Side chains at a minibinder's interface with synaptotagmin-9

A tyrosine on a helix of the human synaptotagmin-9 C2 domain was the most distinctive residue of this site, which also included a second tyrosine, a leucine, a cysteine and several acidic side chains. An 85-residue minibinder faced this surface with its first helix. The structures and the effect of every mutation came from computational predictions, and none was measured.

Target sequence: ACGKLNFILKYDCDLEQLIVKIHKAVNLPAKDFSGTSDPYVKIYLLPDRKTKHQTKVHRKTLNPVFDEVFLFPVPYNDLEARKLHFSVYDFDRFSRHDLIGQVVVDHFLDLADFPRECILWK

Starting binder sequence: QPPDNLSSRQRLAVRHNHRRMRKALKRKDATASADFAKASGEVNRLLKLAPGSDDEEIQEFRRSMARLLAEAEARGFSGVAAALQ

Backbone model:
């Protein structure tokens, strides 16, 4: 266990788009030695890996509040085959960014309510 | 005990089929009535899974369903009177 990601999912049937709000993350693990992180989130709607969305980087926080909304055009009948992938990274200007954790949401259409909270990270 | 409830997926399906019903009501081609009937049948099936629900969203689905069925009947779409039962 290494933190939680709070996100909200909605599907707009009129516009046929999935609306994903990344609200916040809490209790993220710190980088070695620094005691903090510079987190941001990448979002993919798999299996499409070409189109990605990314939050802004939040500096020096283990509890970032993003409040960013991302829109994914997807026909209703295609939704069943899609999976949401969230990856939380620690930004570094000079080197490869460290993966803090990730969430894969299979069967996201079965989630009961909005907003939704993730349970575990790796 | 919530036997009178719909899942998130089922609520999405109702919204999807209400959209299909609204779009059919704006069409003038020969298949509009059949497409409306198909979508309304699915909504009716879903709502029967939660027949006594006090849930505000489910009650709104029922009100929207009634309005759409009345509009379809006024348009002369076939089979609508049977669906009102």

Each candidate was made from the working design, meaning the best sequence so far, and compared with it. All mutations were in the binder.

The first candidate changed S to A at position 8. The serine had hydrogen-bonded to the backbone of target L111 and A112 and rested against A112. The mutation was predicted to strengthen binding, and it entered the working design. A8 only grazed target L109, D110 and A112, but binder L12 now reached target L109, and binder R15 formed a salt bridge with target D113. Giving up the hydrogen bonds may have let the helix settle more favorably.

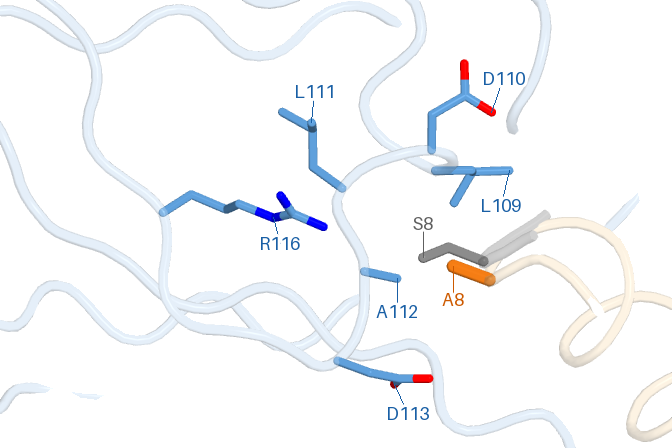
S to A at position 8 near target L109, D110, L111, A112 and D113, with the old side chain gray, the new one orange and target residues blue. These views use one predicted model apiece and draw its polar contacts as dashes; a bond that most other predictions lack is treated as absent in the text.

The next candidate combined R to I at position 9 with L to F at position 12. R9 had formed salt bridges with target E80 and D110, while L12 lay against target Y11, Y76 and L109. Predicted binding weakened sharply, and the binder could not be placed reliably. Lost charge pairing, crowding by the ring, or both could have been responsible.

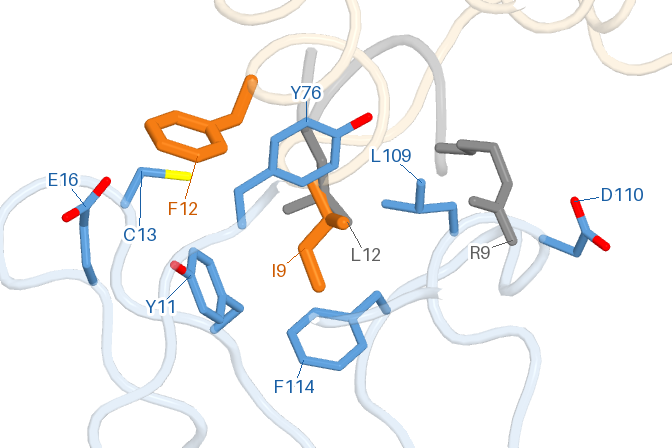
R to I at position 9 and L to F at position 12, with target Y11, Y76, L109 and D110.

Two alanines were then enlarged, A to M at position 8 and A to V at position 13. A8 had brushed target L109, D110 and A112, and A13 had brushed target Y76. The pair was predicted to diminish binding greatly. No dependable arrangement emerged, perhaps because one or both positions lacked room for the new side chain.

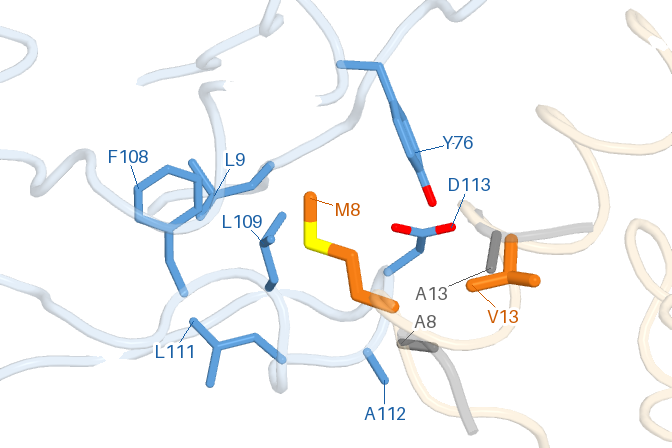
A to M at position 8 and A to V at position 13, with target Y76, L109 and A112.

Another candidate carried A to Y at position 13, beside target Y76, and R to H at position 15, where the arginine had paired with target D113. It was predicted to weaken binding. Y13 leaned on target Y76 and H15 on target C13, while binder L12 gained target F114 and P115, and binder E57 paired with target R116. These additions may not have repaid the lost D113 bridge, although neither mutation was tested alone.

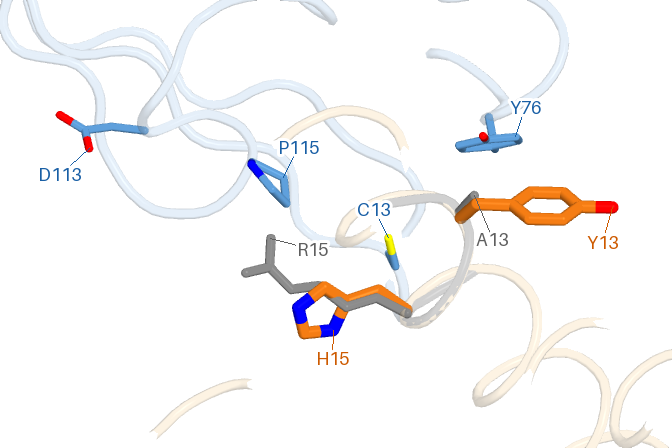
A to Y at position 13 and R to H at position 15, with target C13, Y76, D113 and P115.

Next came A to Y at position 8 and R to Y at position 9, replacing the alanine's light contacts around target A112 and the arginine's bridges to target E80 and D110. Binding was predicted to diminish steeply, and the binder's position became uncertain. Two bulky rings may have fitted poorly here, and neither offered the acids a positive charge.

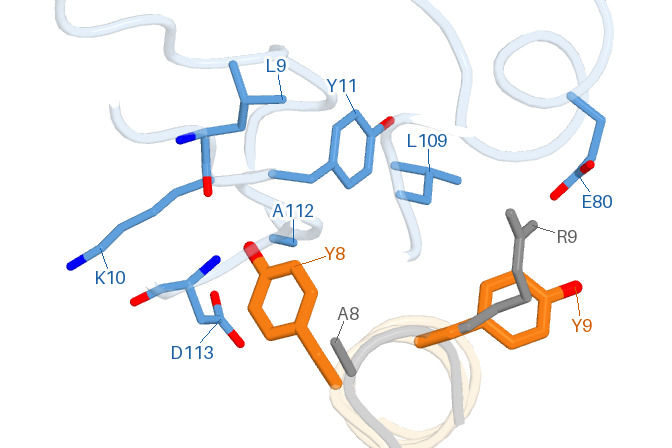
A to Y at position 8 and R to Y at position 9, overlaid on the earlier design's pose near target E80, L109 and A112.

The single mutation R to K at position 22 altered a residue that had formed a salt bridge with target D14. Predicted binding was essentially unchanged, and the working design kept its arginine. The lysine made no lasting contact with the target, which suggested that this bridge contributed little.

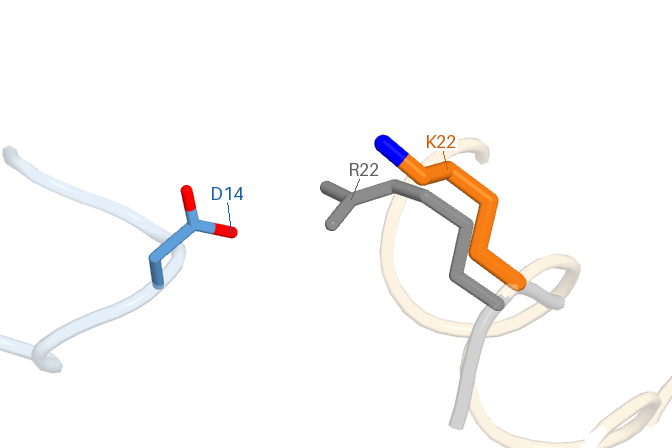
R to K at position 22 beside target D14.

The following candidate changed L to M at position 12, where leucine had nestled among target Y11, Y76 and L109. This alone was predicted to weaken binding severely, leaving no trustworthy placement. Methionine is also hydrophobic, but it is unbranched and more flexible, so the patch probably depended on leucine's shape as well as its greasiness.

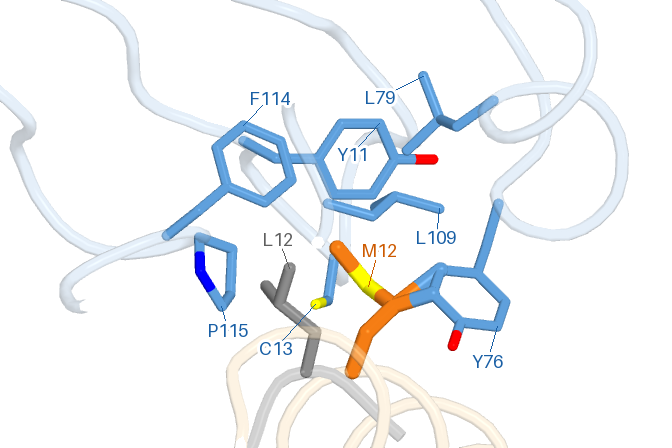
L to M at position 12 among target Y11, Y76 and L109.

R to K at position 9 was then paired with R to K at position 19. R9 had bridged to target E80 and D110. R19 had lain along target C13, D14 and E16, hydrogen-bonding to the backbone of the first two and pairing with the third. A large loss of binding was predicted, with no well-defined complex. Both charges were preserved, so arginine's reach or its broad hydrogen-bonding group may have mattered at one or both sites.

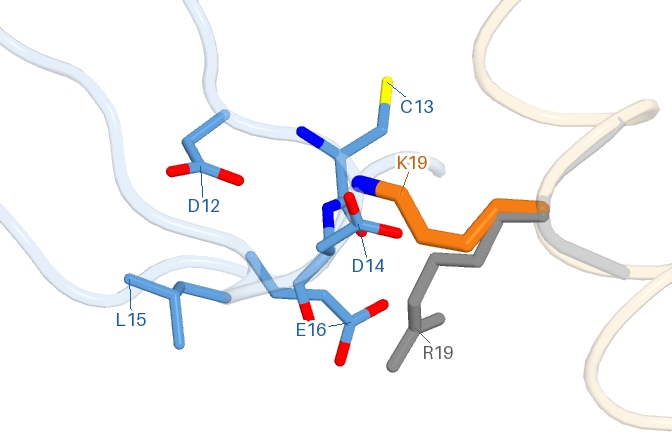
R to K at position 19, overlaid on the earlier design's pose near target C13, D14 and E16.

Another candidate joined R to V at position 19 with R to Q at position 20. R19 had engaged target C13, D14 and E16, whereas R20 had no regular partner. Together they were predicted to boost binding, and both were carried forward. V19 sat against target C13 and D14, and Q20 stayed out of contact. The E16 bridge was evidently dispensable, and a compact residue may have suited the loop, but the gain could not be assigned to either mutation.

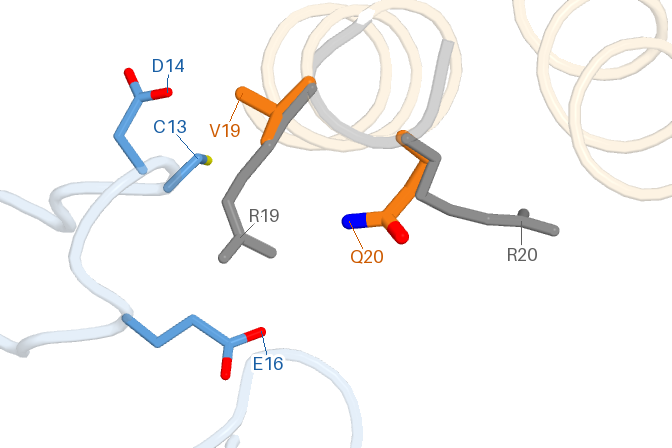
R to V at position 19 and R to Q at position 20, with target C13, D14 and E16.

R to L at position 15 came with K to H at position 23. The arginine had paired with target D113, while the lysine had no persistent contact. This candidate was predicted to diminish binding greatly and had no reliable docked position. Losing the salt bridge was a plausible cause, though position 23 could also have contributed.

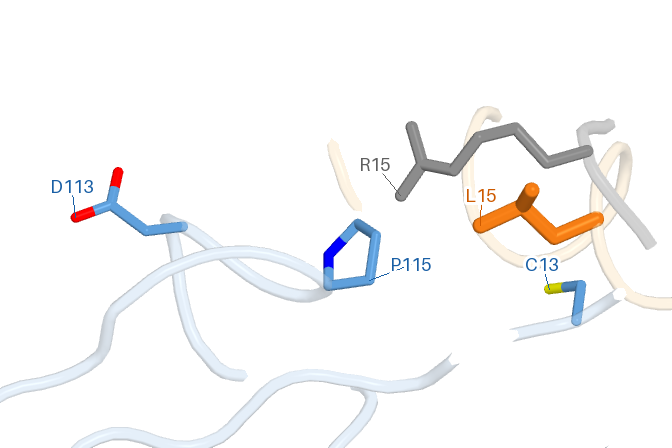
R to L at position 15 near target C13, D113 and P115.

The next mutations were R to I at position 9 and R to E at position 15, whose arginines had paired with target E80 and D113, respectively. Binding was predicted to weaken drastically. The binder shifted, with I9 only skimming target E80, L109 and D110, and E15 skimming target C13. Removing two positive charges and adding a negative one probably made a poor match for this acidic surface.

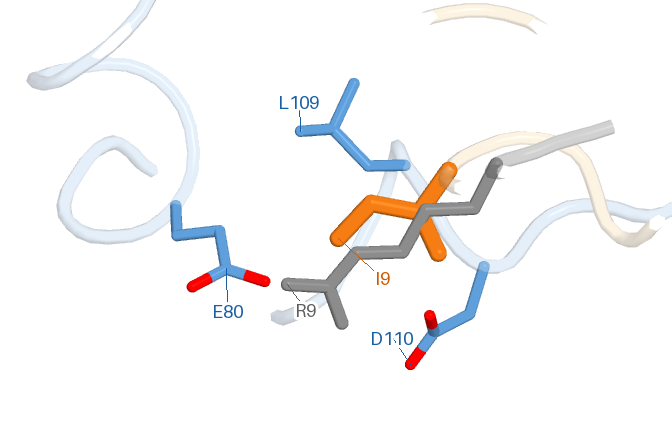
R to I at position 9 near target E80, L109 and D110.

A to V at position 8 was combined with R to Q at position 15. A8 had lightly touched target L109, D110 and A112, and R15 had bridged to target D113. Predicted binding held about level, so the working design stayed as it was. V8 rested on target A112 and Q15 on target C13. Either these contacts offset the lost bridge, or the bridge mattered less than earlier candidates had suggested.

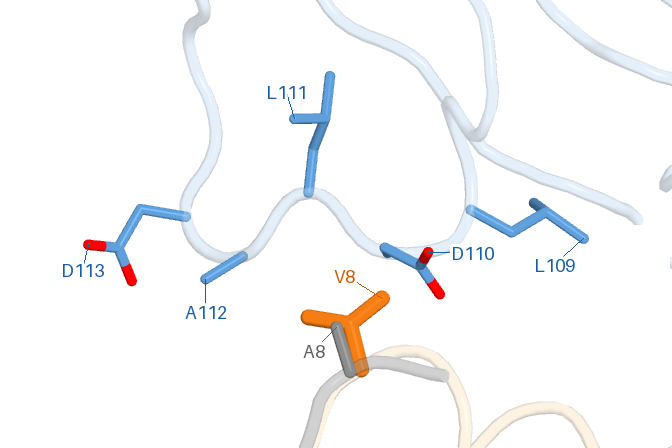
A to V at position 8 near target L109, D110 and A112.

Then came H to Y at position 16 and V to S at position 19. The histidine had lain against target Y76, and the valine against target C13 and D14. The combination was predicted to strengthen binding and became the working design. Y16 kept the Y76 contact, while S19 touched C13 and hydrogen-bonded to D14. Binder K23 also settled against target D14 and bonded to its backbone. A larger aromatic surface, the added hydrogen bonds, or both may have helped.

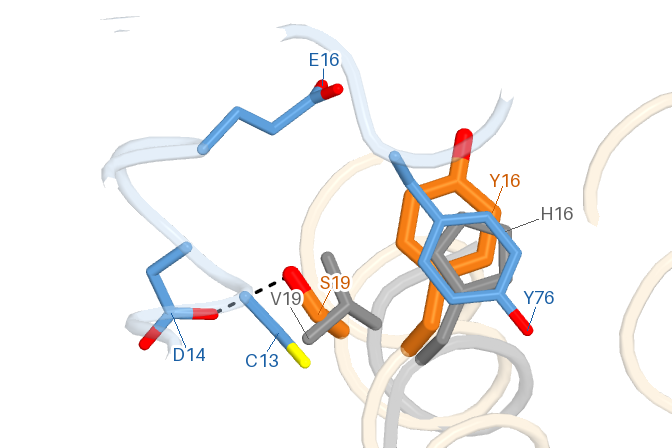
H to Y at position 16 and V to S at position 19, with target C13, D14, E16 and Y76.

S to Q at position 19 replaced the serine that had touched target C13 and bonded to target D14. On its own, it was predicted to diminish binding sharply. Q19 still hydrogen-bonded to D14 but no longer lay against C13, and binder K23 lost its hold on D14. Those losses were a likelier explanation than length alone, since the longer arginine had been accommodated here earlier.

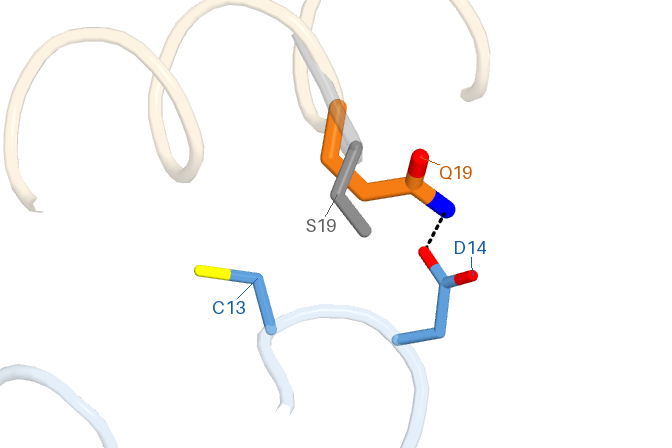
S to Q at position 19 beside target C13 and D14.

Another candidate carried Y to L at position 16 and K to R at position 23. Y16 had pressed against target Y76, and K23 had contacted target D14 and its backbone. Much weaker binding was predicted, without a convincing placement. The loss of ring-to-ring contact or a disturbance at the loop could have accounted for it.

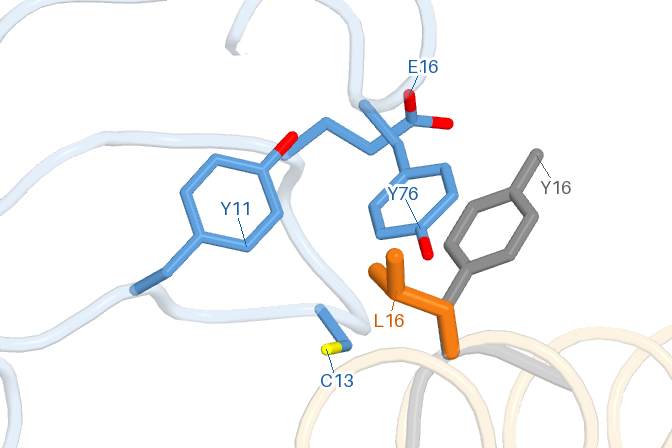
Y to L at position 16, overlaid on the earlier design's pose near target Y11, C13, E16 and Y76.

R to E at position 9 was tried with Y to H at position 16. R9 had paired with target E80 and lain against target L109, while Y16 met target Y76. These mutations were predicted to weaken binding severely, and the complex was poorly defined. Histidine had been tolerated at position 16 before, so suspicion fell mainly on repulsion between the new glutamate and target E80.

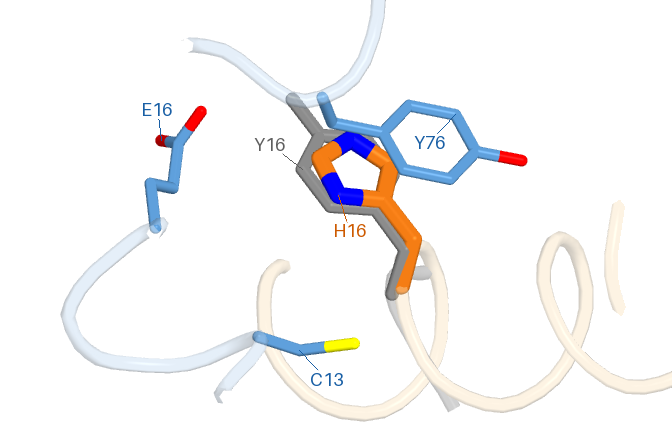
Y to H at position 16, overlaid on the earlier design's pose near target C13, E16 and Y76.

L to Y at position 12 was paired with S to W at position 19. L12 had contacted target Y11, Y76 and L109, and S19 target C13 and D14. The pair was predicted to diminish binding. Y12 lay against target Y11, L109, A112 and D113, hydrogen-bonding to D113 and the Y11 backbone. W19 covered target C13, D14 and E16 and bonded to D14, and the backbone of binder A13 bonded to target Y76. However, binder R9 lost target E80 and L109, and binder K23 lost its bond to the D14 backbone. The large rings may have made their contacts by displacing more useful ones.

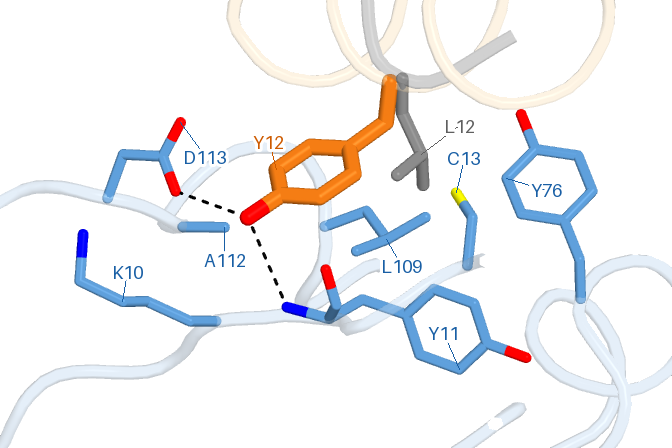
L to Y at position 12 among target Y11, Y76, L109, A112 and D113.

The best design overall differed from the start by S to A at position 8, H to Y at position 16, R to S at position 19 and R to Q at position 20. It was predicted to bind far more strongly than the start, with a confidently modelled interface.

Final binder sequence: QPPDNLSARQRLAVRYNHSQMRKALKRKDATASADFAKASGEVNRLLKLAPGSDDEEIQEFRRSMARLLAEAEARGFSGVAAALQ

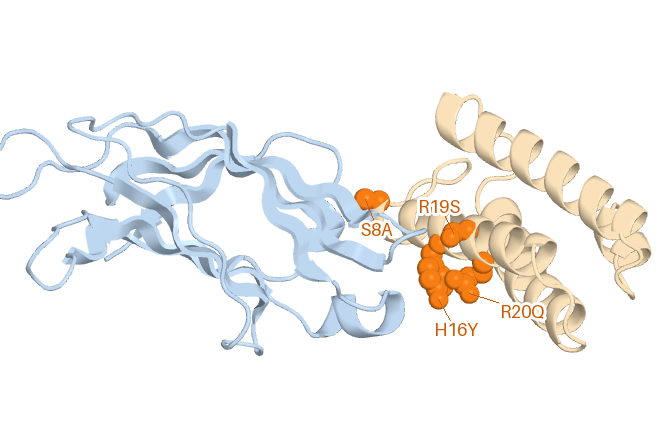
The whole final complex, with the target pale blue, the binder pale orange and the side chains that differ from the start as orange spheres.

The predictions favored a binder helix with a closely fitted hydrophobic center and positive charges facing the target's acids. The center consisted of leucine at position 12, against target Y11, Y76 and L109, and an aromatic residue at position 16, against target Y76. Arginine at position 9 paired with target E80, and every candidate that replaced it fared far worse, although each carried a second mutation. At the target's C13 and D14 loop, the preferred arrangement was serine at position 19 with lysine at position 23.

Position 8 favored a small nonpolar side chain. Arginines at positions 15 and 22 paired with target D113 and D14 but seemed more negotiable, since glutamine at 15 (alongside valine at 8) and lysine at 22 left predicted binding about the same. The predictions argued against methionine at position 12 and glutamine at position 19 and, less directly, against rings at position 12, larger residues at position 13, bulky ones at position 8 and acidic ones at positions 9 and 15.